# Substitutions in an antibody Fv against transcription elongation factor 1 homolog

The binder covers a surface made of two cysteine-bearing loops and the C-terminal helix of transcription elongation factor 1 homolog from Protostomia. The loops offer exposed backbone groups and aromatic side chains, while the helix presents nonpolar residues beside acidic ones. Every structure and effect reported here comes from computational prediction, not measurement.

Target sequence: MGRRKSKRKPPPKKKLTEPLAEQFNCPFCSYNSSCEVKMDKRRNLAKITCRVCQEDFKTIIHYLSEPIDVYNDWIDMCEAKN

Starting Fv: VH: QVQLQQSGPGLVKPSGTLSLTCAVSGASLTRLQYLSWVRQSPGRGLEWIGGIIVGVMTVYSPSLKSRVTMSVDQPKNQFSLHLTSVTAADTAVYYCARDYNNTVYWGQGTLVTVSS VL: DIQLTQSPSSLSVSVGDRVTITCRASQAIGLALAWYQQKPGKAPKLLLYAASDLQSGVPSRFSGSGSGTDFTLTISSLQPEDFATYYCQHLSKKHFFGGGTKVEIK

Folding the sequences together gives this model.
């Protein structure tokens, strides 16, 4: 009885692209769950973008940064410039 | 059900200050809600006056920026409009609105007349 | 700042007609456009959010399309209650309106 390769569970898919788990409301257009964070922890960079109004924010991150930290940094930047 | 109830005087003297309040019931005014004032002169289109992104920022129409102030009072669940140095050109129906989660609620409208 | 140009400014139509209203943005705005209906003496009523997202309770004869700079509101078969003025609105930091399109009975 040979082992079937299809029984081995693959690594989890990129959860950062799953819309419902990591989506944030856009502060500008008020569209729910329209903002998605893309993180490159190897380059210490992240970008958050609203798919509706295309407003975005780029920031420097570190290994322990999470998508919510990028979102909060964006909102803090908006508040500081006000 | 969310409701917006406007209050404030409907008659303002030239050079005076137009002041309106929008009271919200059925939902609390929380961070990231978009609160706005919009006006419409008789027989004219809609004009956006300004918006508050609660806890984040306030933005005003460039044509009114020098004369307009908006504020939110979260404990009272209200937000307000102040427009200074009014003239007959400021005579309009004024609306408040709240945008959140792909939907909007509007106040009933207040006709403000600037007596010339 | 974004300028929205609606066309036509008015049109005369009959019940049952297909109505098309356009909104052009001065710069690309993605999907950040709403459509409103307003009748005399009433607050505006939201029809479509994010260019094409039909609001709850709005009849399916209303539809929206477009992205970037060119947007269209379509009423597939005009009903008597659809005679009104229609506005587009930009959905970003500043919520500028288009100039409006009055749809009136022929």
């Amino acid at each position: 009885m040979g082992r079937r390769k299809s029984k081995r569970k693959p690594p989890p898919k990129k959860k950062l692209t799953e819309p419902l788990a990591e989506q944030f409301n856009c502060p500008f257009c008020s569209y729910n769950s329209s903002c998605e964070v893309k993180m490159d922890k190897r380059r210490n960079l992240a970008k958050i973008t609203c798919r509706v109004c295309q407003e975005d924010f780029k920031t420097i991150i570190h290994y322990l940064s999470e998508p919510i930290d990028v979102y909060n940094d964006w909102i803090d930047m908006c508040e500081a410039k006000n | 059900q969310v409701q917006l109830q406007q209050s404030g005087p409907g008659l303002v003297k030239p050079s005076g200050t137009l002041s309106l309040t929008c009271a919200v019931s059925g939902a609390s005014l929380t961070r990231l809600q978009y609160l706005s004032w919009v006006r419409q002169s008789p027989g004219r289109g809609l004009e956006w006056i300004g918006g508050i992104i609660v806890g984040v920022m306030t933005v005003y129409s460039p044509s009114l920026k020098s004369r307009v102030t908006m504020s939110v009072d979260q404990p009272k669940n209200q937000f307000s409009l102040h427009l200074t140095s009014v003239t007959a050109a400021d005579t309009a129906v004024y609306y408040c609105a709240r945008d959140y989660n792909n939907t909007v609620y509007w106040g009933q409208g207040t006709l403000v007349t600037v007596s010339s | 700042d974004i300028q929205l140009t609606q066309s036509p400014s008015s049109l005369s139509v009959s019940v049952g007609d297909r109505v098309t209203i356009t909104c052009r943005a001065s710069q690309a705005i993605g999907l950040a456009l709403a459509w409103y209906q307003q009748k005399p003496g009433k607050a505006p009523k939201l029809l479509l959010y994010a260019a094409s997202d039909l609001q709850s309770g709005v009849p399916s004869r209303f539809s929206g399309s477009g992205s970037g700079t060119d947007f269209t509101l379509t009423i597939s078969s005009l009903q008597p209650e659809d005679f009104a003025t229609y506005y587009c609105q930009h959905l970003s930091k500043k919520h500028f309106f288009g100039g409006g399109t009055k749809v009136e009975i022929k």

Binder residues carry the prefix H: (heavy chain) or L: (light chain), and target residues have no prefix. Numbering is sequential along each chain and follows no antibody scheme.

In the starting design, CDR-H1 and CDR-H2 cover the helix and reach Pro27 and Phe28. CDR-H3 runs along Ser30 to Asn32, and the light chain spans Phe28 to Tyr31 and the second loop at Val52 and Cys53. Each mutant is made from, and compared with, the best design so far, called the parent. A substitution is carried forward only where this is stated.

## 1. H:Leu32→Trp

Under H:Leu32→Trp, the interface is predicted to become far weaker. The parent's leucine, in CDR-H1, rests against Tyr71 and Ile75 on the helix. The mutant cannot be placed reliably on the target, so its contacts are unknown, but the indole is plausibly too bulky for this nonpolar patch.

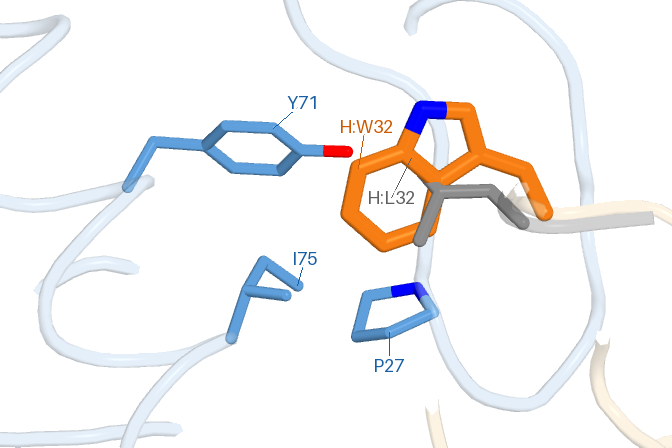
H:Leu32→Trp beside Pro27, Tyr71 and Ile75, with the old side chain in gray, the new one in orange and target residues in blue. Only one of the repeated predictions is pictured each time, with dashes for its possible hydrogen bonds; some don't hold up in repeat predictions, and the text doesn't count them.

## 2. L:Leu91→Ser

In a word, the predicted effect of L:Leu91→Ser is neutral. This CDR-L3 position exchanges packing against Cys29 for a hydrogen bond to Tyr31. Among other shifts, L:Lys93 gains a salt bridge to Glu55 while H:Arg31 loses its bridge to Asp76. The gains and losses appear to balance.

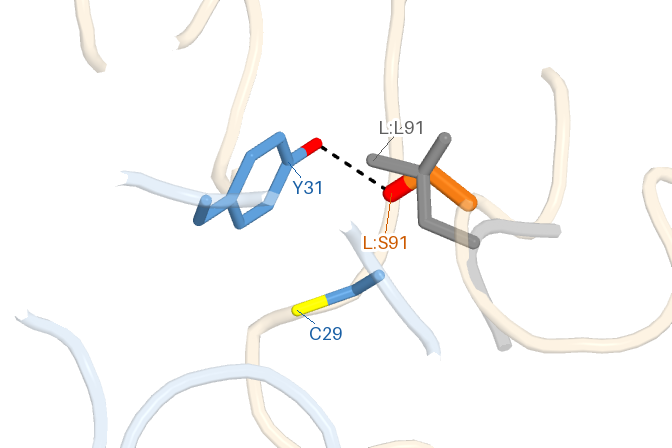
L:Leu91→Ser with target residues Cys29 and Tyr31.

## 3. H:Ile53→Asp

The computed binding outcome for H:Ile53→Asp, relative to the parent, is a loss. Isoleucine in CDR-H2 lies against Pro27 and Phe28, whereas the aspartate mutant yields no dependable binding geometry. A carboxylate would be costly to strip of water against these nonpolar rings, which may account for the decline.

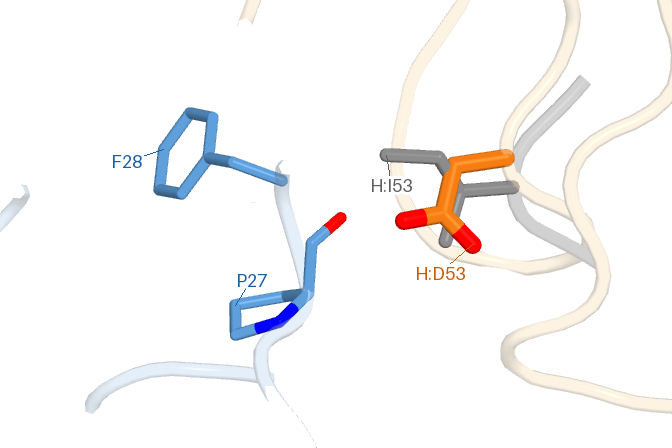
H:Ile53→Asp with target residues Pro27 and Phe28.

## 4. L:Ser92→Arg

The predicted verdict on L:Ser92→Arg is an impaired binder. Serine in CDR-L3 hydrogen-bonds to Glu55. Arginine forms a salt bridge there, bonds to the Cys53 backbone and packs against both residues. However, H:Arg31 loses its salt bridges to Asp76 and Glu79, and H:Ile53 leaves Phe28, suggesting that the local gain costs the heavy chain its fit.

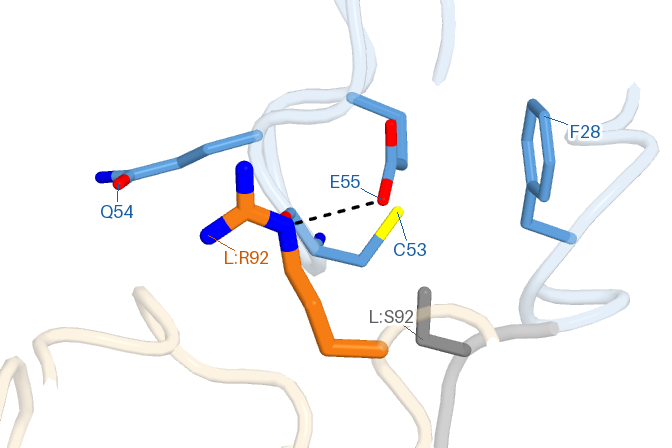
L:Ser92→Arg near Phe28, Cys53, Gln54 and Glu55 of the target.

## 5. H:Val56→Tyr

The H:Val56→Tyr mutant is expected to bind less avidly than the parent. Valine in CDR-H2 sits on the helix at Ile75 and Cys78. With tyrosine the arrangement of the complex is uncertain, and one reading is that a long aromatic side chain cannot fit so close to the helix.

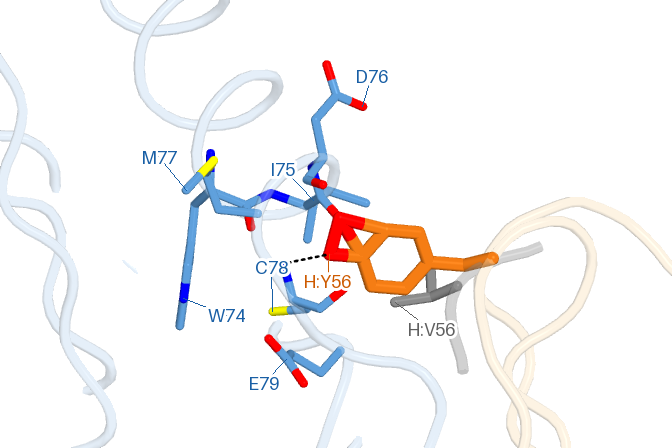
H:Val56→Tyr beside target residues Trp74 to Glu79.

## 6. H:Ile53→Trp

It would seem that H:Ile53→Trp leaves predicted affinity lower. Tryptophan keeps the packing against Pro27 and Phe28 and adds hydrogen bonds to Ser30 and the Pro27 backbone. On the helix, though, H:Arg31 parts from Asp76, H:Leu32 from Ile75 and H:Val56 from Cys78. Taken with the aspartate mutant, this suggests that the position needs both nonpolar character and moderate size.

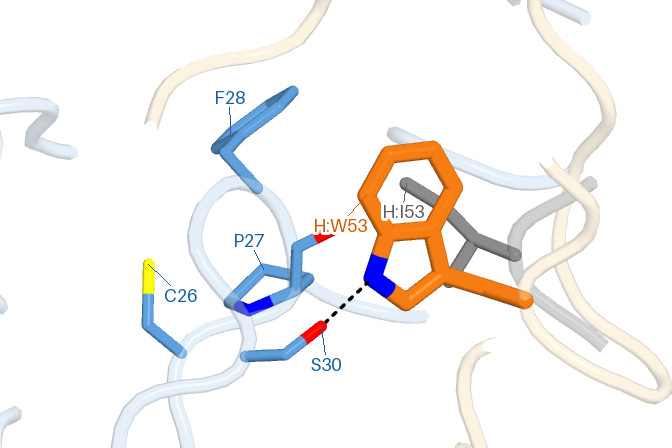
H:Ile53→Trp with target residues Cys26, Pro27, Phe28 and Ser30.

## 7. H:Tyr34→Asn

With H:Tyr34→Asn, the modelled interface becomes neither stronger nor weaker. The CDR-H1 tyrosine only grazes Pro27, Phe28 and Ser30, and asparagine remains marginally in reach of Phe28 and Ser30. H:Met57 gains packing against Phe28, while H:Asn101 and H:Asn102 lose backbone hydrogen bonds to Ser30. The aromatic ring appears dispensable.

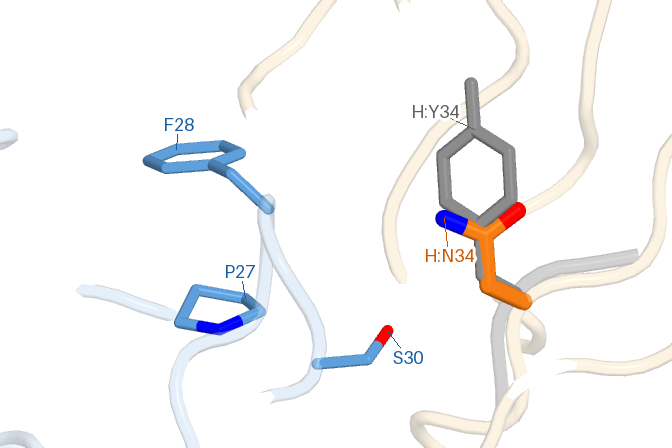
H:Tyr34→Asn near Pro27, Phe28 and Ser30 of the target.

## 8. H:Gly55→Arg

The prediction for H:Gly55→Arg is best summed up as neutral. Glycine in CDR-H2 hardly reaches Glu79, whereas arginine forms a salt bridge with it. Other contacts rearrange, including loss of the bridge between H:Arg31 and Asp76. Charge pairs at an interface's edge compete with water, which may be why this one brings no net benefit.

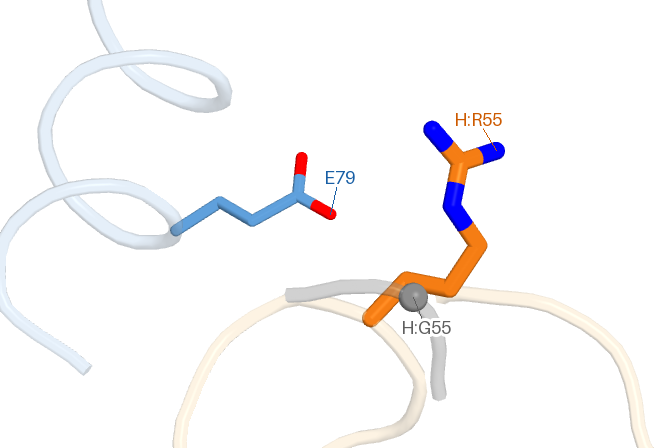
H:Gly55→Arg with target residue Glu79.

## 9. H:Tyr34→Ile

Against the parent, the computed outcome for H:Tyr34→Ile is a wash. Isoleucine turns a glancing approach to Ser30 into packing, and H:Asp99 gains a hydrogen bond to the same residue. In exchange, H:Asn102 loses its backbone bond to Ser30, and helix contacts at Ile75 and Asp76 loosen. The position seems to tolerate quite different side chains.

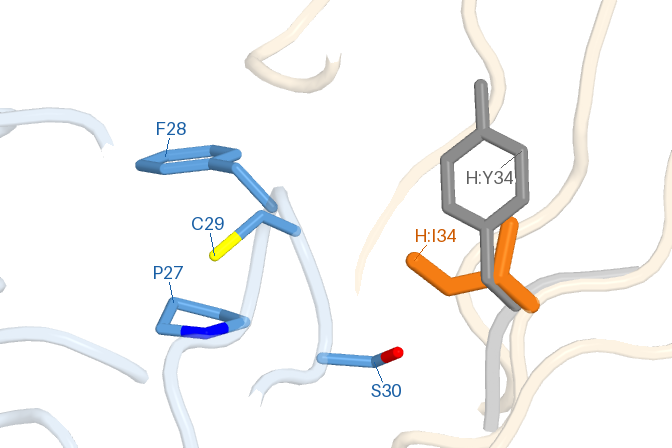
H:Tyr34→Ile beside target residues Pro27 to Ser30.

## 10. L:His95→Arg

For L:His95→Arg, the predicted verdict is an improved binder. Histidine in CDR-L3 hydrogen-bonds to the Phe28 backbone. Arginine preserves that bond, lies against Cys29 and also bonds to Ser30. Its length and branched, hydrogen-donating tip probably let it engage more of the loop, outweighing the bonds lost between H:Asn101 and Ser30 and between L:Ser92 and Glu55. This mutant becomes the parent.

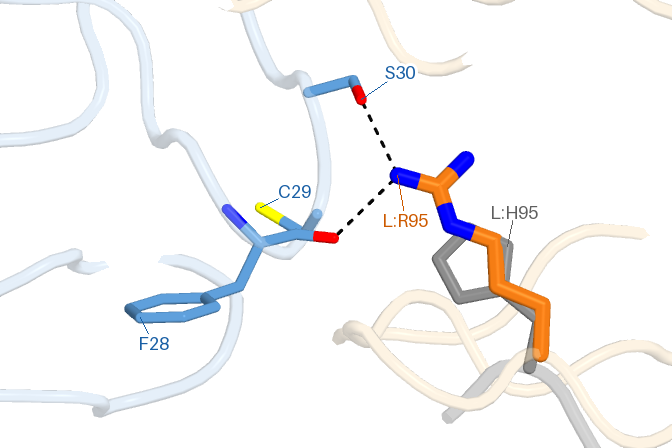
L:His95→Arg with target residues Phe28, Cys29 and Ser30.

## 11. H:Tyr100→Glu

The binder with H:Tyr100→Glu is predicted to bind more avidly than the parent. The CDR-H3 tyrosine merely brushes Asn25, and glutamate makes no lasting contact with the target. Neighbouring H:Asn101 gains a hydrogen bond to Asn32, and H:Val56 gains packing against Glu79. The benefit is therefore likely to be indirect, perhaps through the conformation of CDR-H3. The substitution is carried forward alongside L:Arg95.

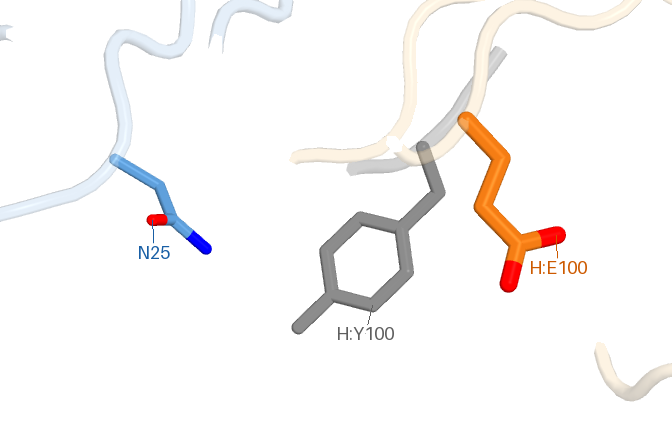
H:Tyr100→Glu near Asn25 of the target.

## 12. H:Val59→Ile

H:Val59→Ile appears to leave computed affinity where it was. Neither side chain at this CDR-H2 position holds a persistent contact with the target. H:Val56 picks up packing against Ile75 and H:Asp99 against Ser30, without evident benefit. A conservative change outside the contact surface plausibly matters little.

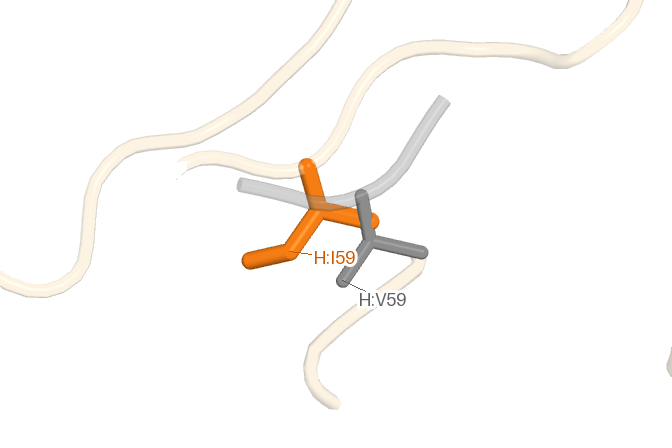
H:Val59→Ile, with no target residue close enough to be drawn.

## 13. L:Leu31→Gln

Under L:Leu31→Gln, the predicted interface is about as strong as before. Leucine in CDR-L1 both packs against Val52 and pairs with it through a backbone hydrogen bond. Glutamine gives up the packing but keeps the bond, suggesting that the main chain matters more here than the side chain.

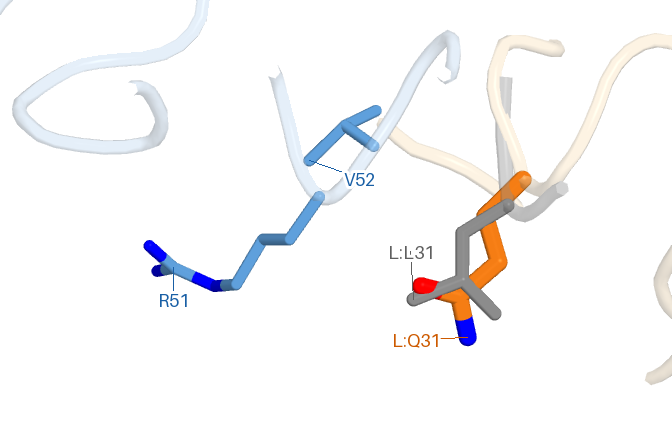
L:Leu31→Gln with target residues Arg51 and Val52.

## 14. L:Arg95→Thr

In short, predicted binding with L:Arg95→Thr is far worse. Arginine engages Phe28, Cys29 and Ser30, whereas threonine keeps no stable hold on the target. H:Met57 also loses Cys78, and L:Tyr49 loses its bond to the Cys29 backbone. The order of arginine over histidine over threonine is consistent with a need to reach the loop with a hydrogen-bond donor.

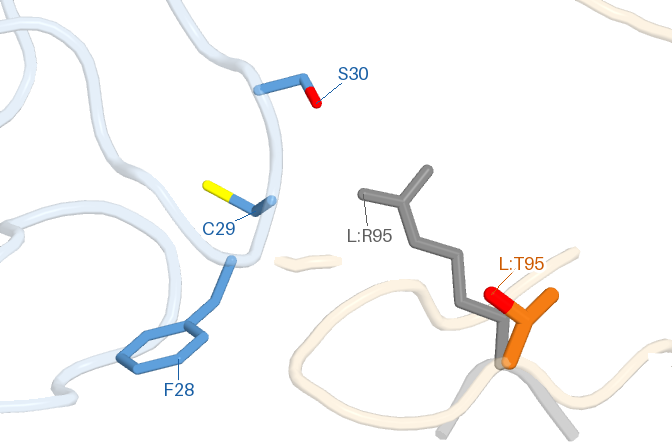
L:Arg95→Thr near Phe28, Cys29 and Ser30 of the target.

## 15. L:Ala32→Gly

Compared with the parent, the modelled outcome for L:Ala32→Gly is neither a gain nor a loss. Removing this CDR-L1 methyl group ends its packing against Val52 and Cys53, and H:Met57 slips from Cys78. The backbone hydrogen bond with Val52 survives and, as at the preceding position, appears to be sufficient.

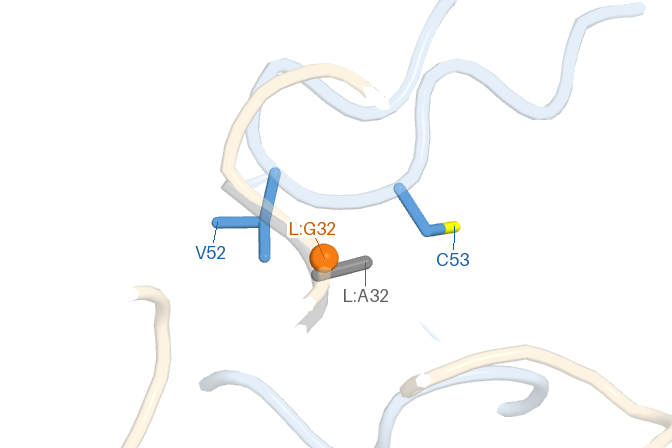
L:Ala32→Gly with target residues Val52 and Cys53.

## 16. H:Asp99→Tyr

The computed verdict on H:Asp99→Tyr is an improved binder. Both side chains at this CDR-H3 position only skim Ser30, so direct contact does not explain the gain. Elsewhere, H:Asn102 makes a backbone hydrogen bond with Ser30 and H:Leu32 gains packing against Pro27. Replacing a charge with an aromatic ring may help settle the heavy-chain loops. This mutant becomes the parent, retaining H:Glu100 and L:Arg95.

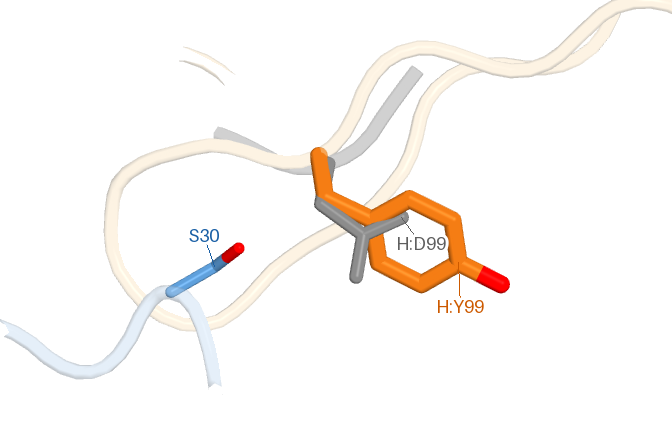
H:Asp99→Tyr beside target residue Ser30.

## 17. H:Val56→Glu

The H:Val56→Glu mutant is expected to bind far less avidly than the parent. In this parent, valine lies against Cys78 and Glu79. Glutamate contacts Ile75 but brings its negative charge close to Asp76 and Glu79, and H:Arg31 loses its salt bridge to Glu79. Repulsion from the acidic helix is the likely cause. Together with the tyrosine mutant, this points to a compact, uncharged residue here.

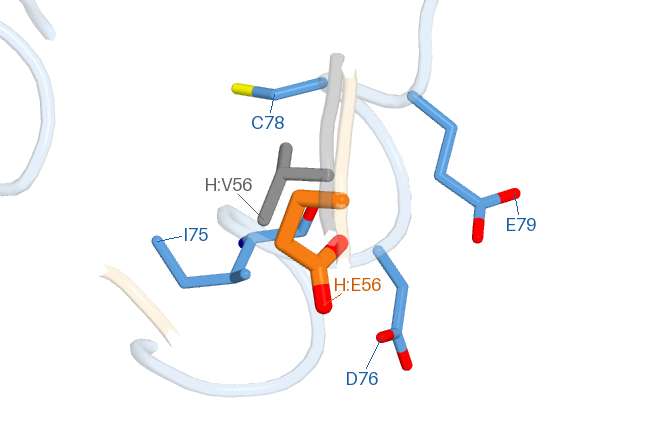
H:Val56→Glu with target residues Ile75, Asp76, Cys78 and Glu79.

## 18. H:Tyr99→Phe

It would seem that H:Tyr99→Phe leaves predicted affinity essentially unchanged. Phenylalanine, like tyrosine, makes only slight contact with Ser30, while L:Ser92 gains a backbone hydrogen bond with Phe28. The hydroxyl thus appears unnecessary, and the advantage over aspartate probably lies in the ring, the removal of charge, or both.

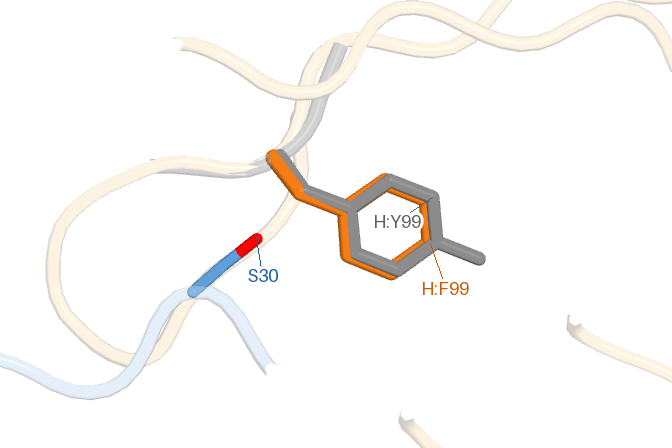
H:Tyr99→Phe near Ser30 of the target.

## The resulting design

The best design carries H:Asp99→Tyr + H:Tyr100→Glu + L:His95→Arg. It is predicted to bind far better than the starting Fv, and its interface is modelled with confidence.

Final Fv: VH: QVQLQQSGPGLVKPSGTLSLTCAVSGASLTRLQYLSWVRQSPGRGLEWIGGIIVGVMTVYSPSLKSRVTMSVDQPKNQFSLHLTSVTAADTAVYYCARYENNTVYWGQGTLVTVSS VL: DIQLTQSPSSLSVSVGDRVTITCRASQAIGLALAWYQQKPGKAPKLLLYAASDLQSGVPSRFSGSGSGTDFTLTISSLQPEDFATYYCQHLSKKRFFGGGTKVEIK

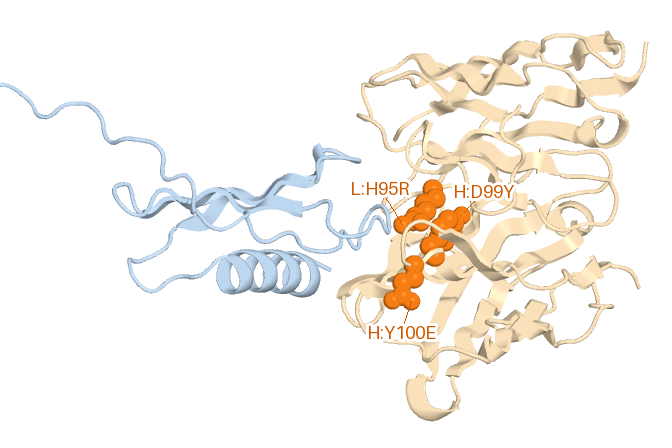
The whole final complex, with the target in pale blue, the binder in pale orange and the side chains that differ from the start as orange spheres.

## What the target wants from a binder

On the loop from Pro27 to Asn32, the predictions favor hydrogen bonds flanked by nonpolar packing. The clearest preference is for a long donor at L:95, where arginine spans Phe28 to Ser30. H:Asn101, H:Asn102, L:Tyr49 and L:Asp53 supply further hydrogen bonds, although these positions are untested by substitution. H:Ile53 offers a suitably sized aliphatic side chain to Pro27 and Phe28. An aromatic residue at H:99 and glutamate at H:100 are also favored, apparently through indirect effects.

On the helix, the predictions favor modest aliphatic side chains, as in H:Leu32 and H:Val56, with H:Met57 against Cys78 and H:Arg31 paired with Glu79. At Val52, backbone pairing with L:31 and L:32 seems to count for more than side-chain packing.

The changes to avoid are bulky aromatics at H:32, H:53 and H:56, acidic residues at H:53 and H:56, and a short side chain at L:95. Added salt bridges are no guarantee of better predicted binding: arginine is neutral at H:55 and harmful at L:92, so each new contact has to be weighed against those lost elsewhere.